Substitutions in a nanobody against an archaeal PadR-family protein

The starting design was a 119-residue nanobody (VHH) with no well-defined position on its target, the transcription regulator PadR N-terminal domain-containing protein from Candidatus Bathyarchaeota archaeon. All structures and outcomes here were computed rather than measured, so experiments might show different effects on binding.

Target sequence: MSLLKNEPVEKLRKQIIKSVMDVLMLAELRNGAMSGYDAISFIHEKFGVLVSSGTVYSHLYALERDGLVKGDWETKKRVYDITEKGEKALETVAKANMELLNTLKHVLTP

Starting nanobody: EVQLVESGGGLVQAGGSLRLSCAASGFTVSSYYMYWYRQAPGKQRVVVASISKYGITFYSNSVKGRFTISRDNAKNTVYLQMNSLKPEDTAVYYCARNERRGAGLILHWGQGTQVTVSS

Predicted structure:
Amino acid sequence: MSLLKNEPVEKLRKQIIKSVMDVLMLAELRNGAMSGYDAISFIHEKFGVLVSSGTVYSHLYALERDGLVKGDWETKKRVYDITEKGEKALETVAKANMELLNTLKHVLTP
Amino acid sequence: EVQLVESGGGLVQAGGSLRLSCAASGFTVSSYYMYWYRQAPGKQRVVVASISKYGITFYSNSVKGRFTISRDNAKNTVYLQMNSLKPEDTAVYYCARNERRGAGLILHWGQGTQVTVSS
């Protein structure tokens, strides 16, 4: 099905990506540490969604506060890497989300 | 340069065991997620097992309980211990490491090692 580019569909898609953004960023951190700019680029290039830098940094800050990522200064930018606690959390959430996605697919498909 | 060299494959009867090795150079295996993939004839490569930089392991359902991924950091080598082998485990096995290239991923892997399980 070809989805049309109109404001309600784009708004919903952006809200969905924002609601799972922590899982997406933790999963991508398995491929190497990211600055906030790297995270913005990842979300845009992978999902076609532009999120504000403020949104991305607030999520990274919350993940760091919860011990799921660790920030460090590299030259002139803060770079985040996933922690062991973050990896364990990701595995738990990924399993739960797979079950949810299967249910949603069933409900949303004709 | 990144290099991964798989070895230890061969012909084995069902129920048997093999241990695959993946010697890495150009990077430190303990700094990356390391993967074993396999590719059965006519099929796509699929992940079989992985080990995180923290030593947390993952296994596909088809091999869980029979295969064990491990690493030896001093030898910069990753292993796949394969027990209770079945004919459906017949495949070329590849050791792999991901690398971020922008928003995408590049897989580094070697030439693979053939595992053939006869019934």
């Amino acid at each position: 099905m070809s989805l049309l580019k109109n404001e309600p569909v784009e708004k919903l898609r952006k809200q969905i990506i924002k609601s799972v953004m922590d899982v997406l960023m933790l999963a991508e951190l398995r491929n190497g540490a990211m600055s906030g700019y790297d995270a913005i680029s990842f979300i845009h290039e992978k999902f076609g969604v532009l999120v504000s830098s403020g949104t991305v940094y607030s999520h990274l800050y919350a993940l760091e506060r919860d011990g799921l990522v660790k920030g460090d200064w590299e030259t002139k930018k803060r770079v985040y890497d996933i922690t062991e606690k973050g990896e364990k959390a990701l595995e738990t959430v990924a399993k739960a989300n797979m079950e949810l996605l299967n249910t949603l697919k069933h409900v949303l498909t004709p | 340069e990144v290099q991964l060299v798989e070895s230890g494959g061969g012909l084995v009867q069902a129920g048997g065991s093999l241990r695959l090795s993946c010697a890495a150079s150009g990077f430190t295996v303990s700094s990356y997620y390391m993967y074993w993939y396999r590719q059965a004839p006519g099929k796509q490569r699929v992940v079989v097992a992985s080990i995180s930089k923290y030593g947390i392991t993952f296994y596909s359902n088809s091999v869980k309980g029979r295969f064990t991924i491990s690493r030896d950091n001093a030898k910069n080598t990753v292993y796949l211990q394969m027990n209770s082998l079945k004919p459906e485990d017949t495949a070329v096995y590849y050791c792999a490491r991901n690398e971020r290239r922008g928003a995408g991923l590049i897989l580094h892997w070697g030439q693979g090692t053939q595992v053939t399980v006869s019934s």

Residues are numbered sequentially along each chain, not by an antibody scheme. Each step made one or more substitutions in the parent, meaning the best nanobody up to that point.

Step 1 introduced Asn98His in CDR3, the third complementarity-determining region, and the modelled interface improved. The nanobody now took up a defined position, with its His98 hydrogen-bonded to target Asn31 at the end of a helix. Both histidine and asparagine can donate and accept hydrogen bonds, but without a reliable starting pose to compare, the source of the advantage was uncertain. This variant became the parent.

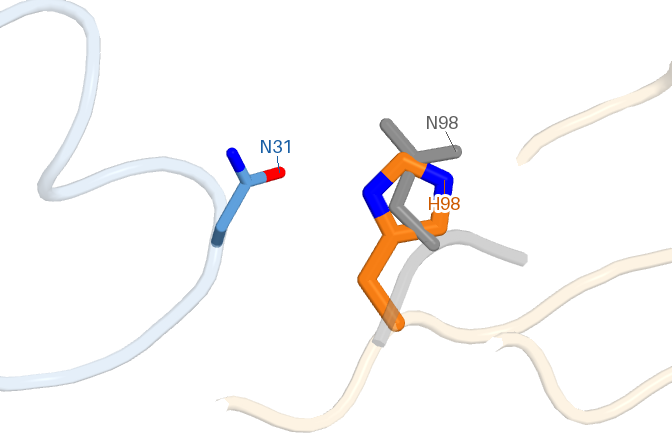
Asn98His near target Asn31, with the old side chain in gray, the new one in orange and the target in blue. The close-ups each come from a single predicted structure, whose polar contacts are dashed; a bond that most other predictions lack is treated as absent in the text.

In step 2, Tyr33Leu in CDR1 was favored by the calculation. The tyrosine had rested against target Arg30 and Glu87 and hydrogen-bonded to the glutamate, whereas leucine kept only the packing against Arg30. Elsewhere, binder Tyr35 gained a hydrogen bond to target Asn31, binder His98 packed against that same asparagine, and binder Ala103 met target Phe42. The smaller side chain may have let the surrounding loops settle closer, outweighing the lost bond. Leu33 was carried forward.

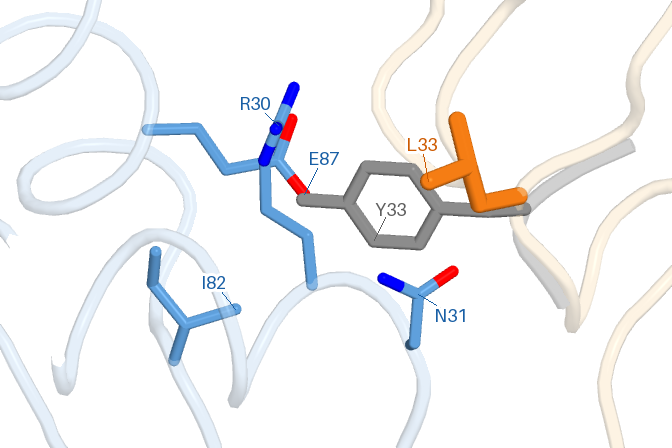
Tyr33Leu with target Arg30, Asn31, Ile82 and Glu87.

Step 3, Arg100His in CDR3, was predicted to be strongly deleterious. Arginine had formed a salt bridge with target Glu28 and hydrogen bonds to the target backbone at Glu28 and Gly32. Histidine preserved the packing against target Glu28, Gly32 and Met34, but its only polar link was a hydrogen bond to Glu28. Binder Ala103 also came away from target Ser41 and Phe42. In this setting, a shorter and mostly uncharged side chain apparently held CDR3 less well, and the parent kept Arg100.

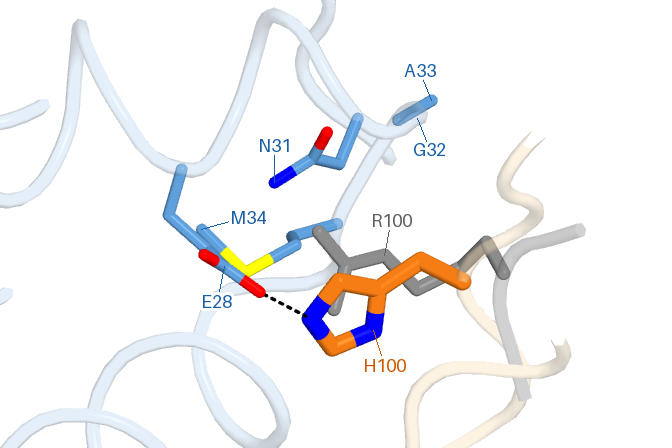
Arg100His beside target Glu28 and the stretch from Asn31 to Met34.

With Tyr54Leu in CDR2 at step 4, the modelled interface deteriorated sharply. The tyrosine had hydrogen-bonded to the backbone of target Ile82 and lain against target Thr83, Glu84 and Glu87, where a strand leads into a helix. The leucine variant could not be placed reliably. Leucine has neither a hydroxyl nor a flat ring, and this pose probably relied on one or both. The substitution was dropped.

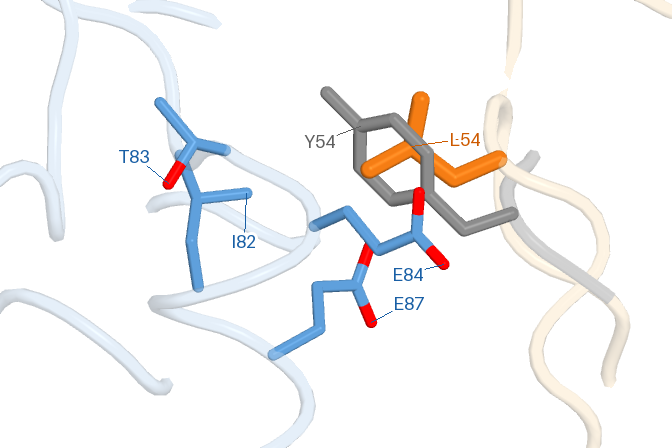
Tyr54Leu with target Ile82, Thr83, Glu84 and Glu87.

Step 5 made Leu33Asn in CDR1, which left the nanobody less likely to bind, by the model. Packing against target Arg30 gave way to a hydrogen bond with its backbone. Binder Ser50 also gained a hydrogen bond to that arginine, while binder Ala103 lost contact with target Phe42. Polar groups must give up bonds to water before they can bond to each other, which may explain why the new links did not make up for the lost packing. Leu33 stayed.

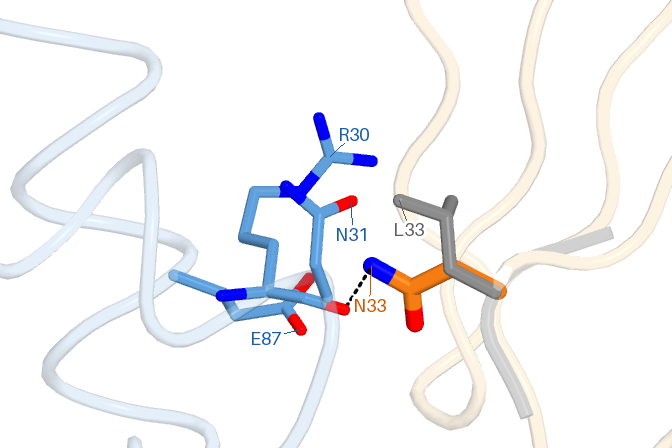
Leu33Asn near target Arg30, Asn31 and Glu87.

Tyr54His, in step 6, was disfavored by the calculation. Histidine still lay against target Thr83, Glu84 and Glu87, but it hydrogen-bonded to Glu87 instead of the backbone of target Ile82. The setback was milder than with leucine, suggesting that a flat, polar ring supplied part of what tyrosine offered, though without the same reach. The parent was unchanged.

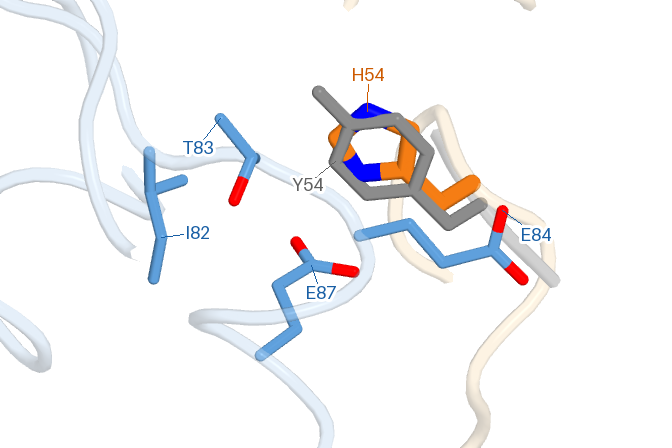
Tyr54His with target Ile82, Thr83, Glu84 and Glu87.

Step 7 placed Tyr54Arg at the same CDR2 position, and the predicted effect was severely deleterious. No dependable pose emerged. A positive charge might seem well suited to target Glu84 and Glu87, but attraction to exposed glutamates was apparently a poor exchange for the ring packing and backbone hydrogen bond of tyrosine. The parent again kept Tyr54.

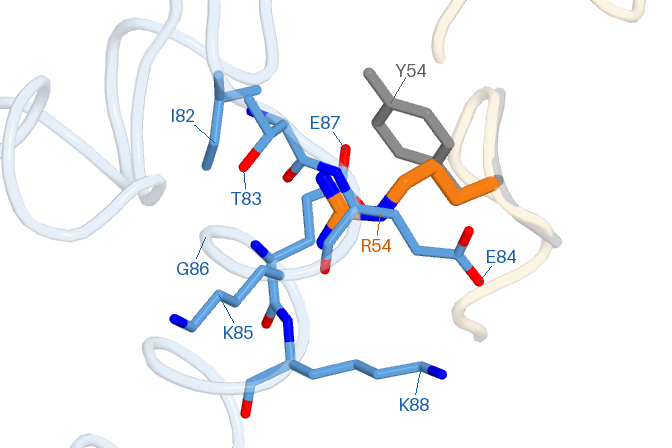
Tyr54Arg laid onto the parent's pose, beside target residues Ile82 through Lys88.

Step 8 combined Tyr35Ser/Lys53Tyr/Tyr54Lys/Ala103Tyr across all three CDRs, and the calculation strongly disfavored the set. In the parent, Tyr35 had hydrogen-bonded to target Asn31, Lys53 had formed a salt bridge with target Asp81, Tyr54 had reached the backbone of target Ile82, and Ala103 had fitted against target Ser41 and Phe42. The variant had no settled position. Lost polar links or crowding by the new tyrosine at binder position 103 could have been responsible, but the effects could not be separated. None of the four was kept.

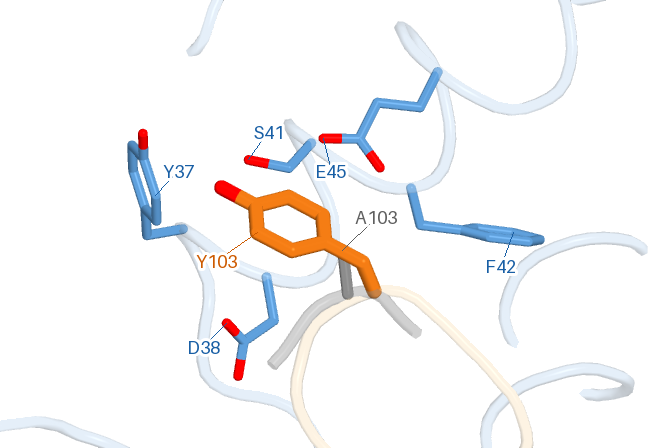
Ala103Tyr laid onto the parent's pose, with target Tyr37, Asp38, Ser41, Phe42 and Glu45.

In step 9, His98Asn restored the original CDR3 residue and was predicted to be about neutral. Asparagine hydrogen-bonded to and packed against target Asn31, as histidine had, and binder Ala103 picked up a contact with target Asp38. With binder Leu33 present, either side chain seemed able to fill this role, so the benefit seen in step 1 depended on the surrounding sequence. The parent retained His98.

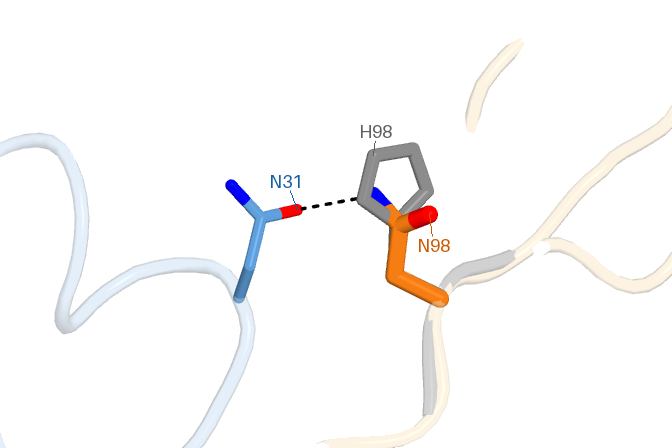
His98Asn next to target Asn31.

Ser52Leu in CDR2 followed in step 10 and made binding much less likely, by the model. The serine had hydrogen-bonded to target Glu87, and with leucine the nanobody found no consistent placement. A small hydroxyl suits a nearby carboxylate, whereas a bulky hydrocarbon cannot bond to it and may have crowded it. Ser52 remained.

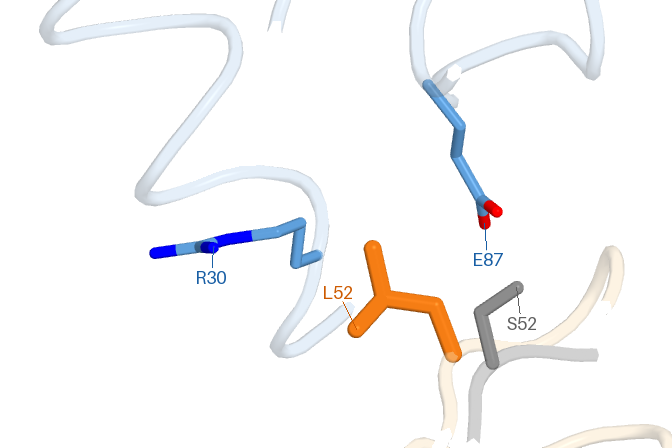
Ser52Leu with target Arg30 and Glu87.

Step 11 combined Tyr35Ala/Lys53Arg/Tyr54Leu/Arg100His across all three CDRs, and the modelled interface improved. The nanobody shifted on the target. In CDR2, Arg53 kept the salt bridge that lysine had made with target Asp81, added another with target Glu74, and packed against target Ala33 and Asp81. Binder Leu54 lay against target Lys70, Asp81 and Thr83, away from the helix glutamates that tyrosine had touched. In CDR3, His100 traded the salt bridge with target Glu28 for a hydrogen bond, bonded to the target backbone at Gly32 and Ala33, and extended its packing to target Asn31 and Asp38.

Binder Ala35 made no lasting contact, so the tyrosine's bond to target Asn31 was gone, as was the bond from binder Ser52 to target Glu87. Binder Leu33 moved from target Arg30 to Asn31 and Gly32, and binder Ile56 from target Glu87 to Thr83. Tyr54Leu and Arg100His had each been strongly disfavored alone, and the shifted pose probably gave them surroundings that suited them better. No single substitution could be credited, and all four passed into the new parent.

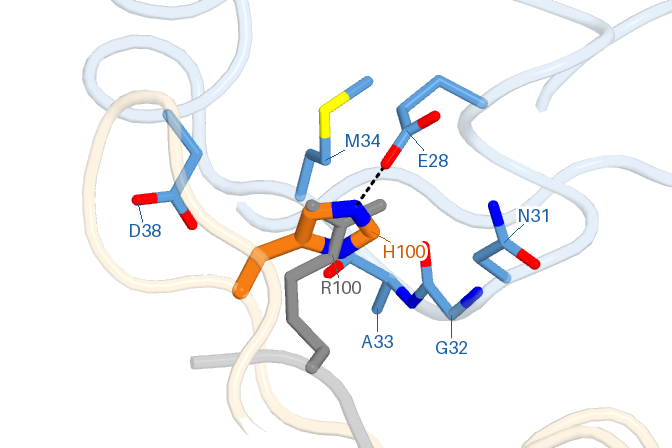
Arg100His in the combined variant, with target Glu28, Asn31, Gly32, Ala33, Met34 and Asp38.

At step 12, Ile56Leu in CDR2 caused the modelled interface to deteriorate greatly. Isoleucine had nestled against target Thr83 and Glu84, while the leucine variant lacked a reliable pose. The two residues share their size and hydrophobic character but branch at different carbons, so shape probably mattered, either for the contact itself or for the conformation of CDR2. The parent kept Ile56.

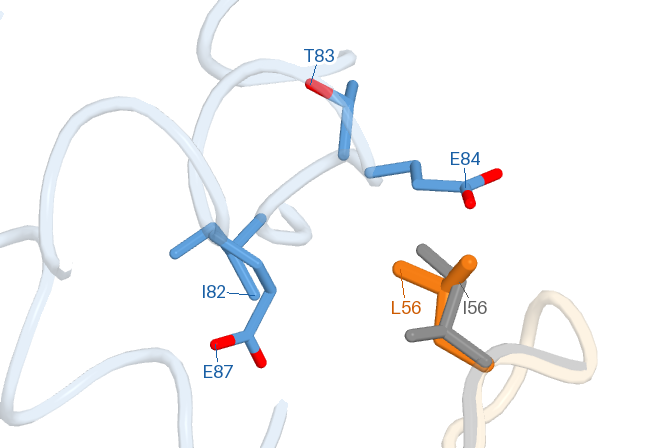
Ile56Leu laid onto the parent's pose, with target Ile82, Thr83, Glu84 and Glu87.

Step 13, Leu105Arg in CDR3, was heavily disfavored by the calculation. Leucine had packed against target Asn31, but arginine made no persistent contact. The losses spread, with binder His100 parting from target Glu28 and binder Arg53 from target Ala33. This suggested that the compact, nonpolar leucine helped seat CDR3 in a way that a long, charged side chain could not. Leu105 was retained.

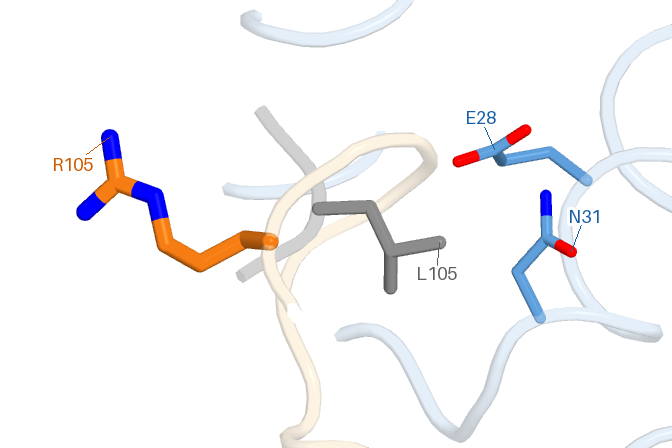
Leu105Arg near target Glu28 and Asn31.

His100Leu in step 14 was predicted to be highly deleterious. This CDR3 histidine had both packed against and hydrogen-bonded to target Glu28 and the loop around Gly32, and without it the complex was no longer well defined. Leucine offers similar bulk but no side-chain hydrogen bonds, so it would probably have left the carboxylate and backbone groups without partners. The substitution was not kept.

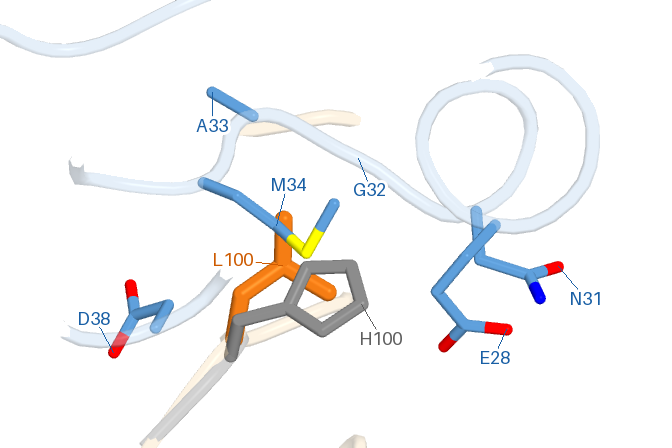
His100Leu laid onto the parent's pose, with target Glu28, Asn31 through Met34, and Asp38.

Step 15 introduced Ile56Phe in CDR2, and by the model the variant was far less likely to bind. It had no clear position on the target. The large, rigid ring may not have fitted where isoleucine met target Thr83 and Glu84. Together with the leucine result, this indicated that hydrophobicity alone was not enough here, and Ile56 stayed.

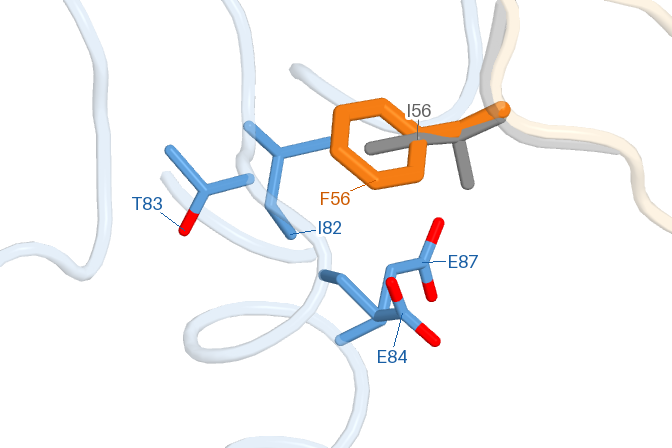
Ile56Phe laid onto the parent's pose, beside target Ile82, Thr83, Glu84 and Glu87.

With His98Glu in CDR3 at step 16, the modelled interface deteriorated severely. The parent's histidine had packed against target Asn31 and hydrogen-bonded to its backbone, whereas the glutamate variant could not be positioned with any certainty. Unlike histidine and the asparagine tolerated in the earlier pose, a charged glutamate side chain cannot donate a hydrogen bond. It may also have been repelled by this acidic face of the target. His98 remained in the parent.

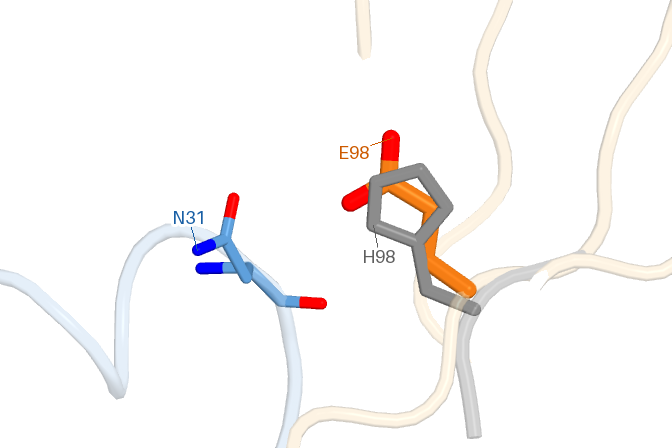
His98Glu laid onto the parent's pose, next to target Asn31.

Step 17 restored four starting residues through Leu33Tyr/Arg53Lys/Leu54Tyr/His100Arg and was disfavored by the calculation. The pose shifted, and earlier contacts returned: binder Tyr33 met target Arg30, binder Tyr54 bonded to the backbone of target Ile82, binder Arg100 paired with target Glu28, and binder Ser52 bonded to target Glu87. However, binder Lys53 reached only target Asp81, binder His98 lost its bond to the backbone of target Asn31, and binder Ile56 slid from target Thr83 and Glu84 to Glu87 and Lys88. The two sets of residues appeared to support different arrangements, although no one reversion could be blamed for the decline. The parent stood.

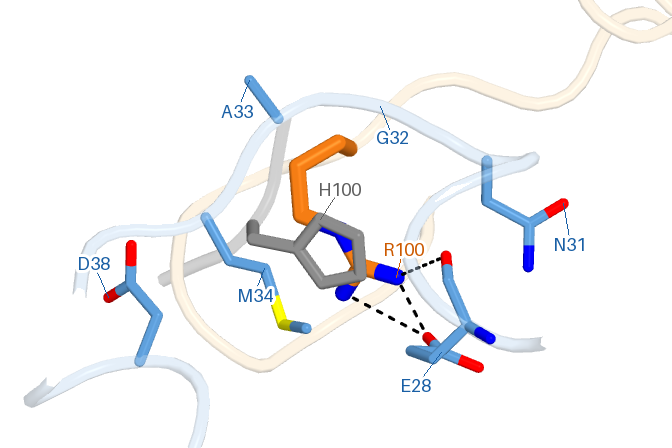
His100Arg in the combined variant, with target Glu28, Asn31 through Met34, and Asp38.

In step 18, Arg53Asn in CDR2 had a large deleterious effect in the prediction. Asparagine still touched target Asp81, but the salt bridges to target Glu74 and Asp81 disappeared, along with the packing against target Ala33. A short, neutral side chain presumably lacked both the reach and the charge for these acidic strand residues. Arg53 was kept.

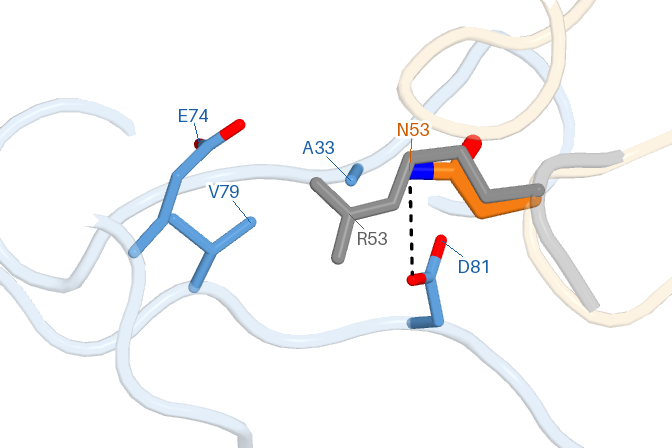
Arg53Asn with target Ala33, Glu74, Val79 and Asp81.

Step 19 made Arg53His at the same position, and the calculation strongly disfavored it. The nanobody no longer adopted a dependable pose. Histidine is shorter than arginine and mostly uncharged at neutral pH, so it was probably unable to span target Glu74 and Asp81. The parent was left as it was.

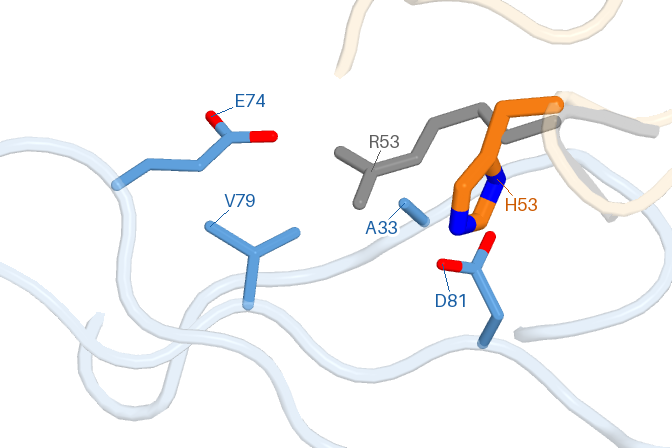
Arg53His laid onto the parent's pose, with target Ala33, Glu74, Val79 and Asp81.

The best design overall was the one from step 11, which differed from the start by Tyr33Leu/Tyr35Ala/Lys53Arg/Tyr54Leu/Asn98His/Arg100His. By the model it was far more likely to bind than the starting nanobody, although its interface was predicted with only moderate confidence.

Final nanobody: EVQLVESGGGLVQAGGSLRLSCAASGFTVSSYLMAWYRQAPGKQRVVVASISRLGITFYSNSVKGRFTISRDNAKNTVYLQMNSLKPEDTAVYYCARHEHRGAGLILHWGQGTQVTVSS

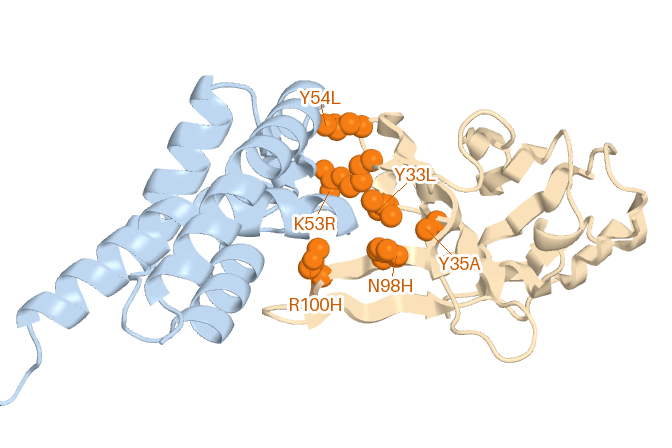
The whole final complex, with the target in pale blue, the nanobody in pale orange and the side chains that differ from the start as orange spheres.

The predictions favored a binder that engaged two neighboring patches. Around target Glu28 and Asn31 through Met34, they favored side chains that could both pack and donate hydrogen bonds: histidine at binder position 100 in the final pose, and histidine at 98, where asparagine served about as well in the earlier pose. Leucines at binder positions 33 and 105 added nonpolar packing around target Asn31. Nearby, small residues met a target helix, with the backbone of binder Gly102 bonding to target Asp38 and binder Ala103 resting against target Ser41 and Glu45. On the second patch, the predictions favored a long, positive arginine at binder position 53 for target Glu74 and Asp81, leucine at 54 against target Lys70, Asp81 and Thr83, and the beta-branched isoleucine at 56 against target Thr83 and Glu84.

In the final arrangement, the calculations argued against a shorter, neutral residue at binder position 53, leucine or phenylalanine at 56, a negative charge at 98, a purely nonpolar side chain at 100 and arginine at 105. In the earlier arrangement, they argued against asparagine at 33, leucine at 52 and every tested replacement of Tyr54 or Arg100 alone. Leu54 and His100 were favored only in the company of Ala35 and Arg53, so the predictions supported keeping those four binder residues together.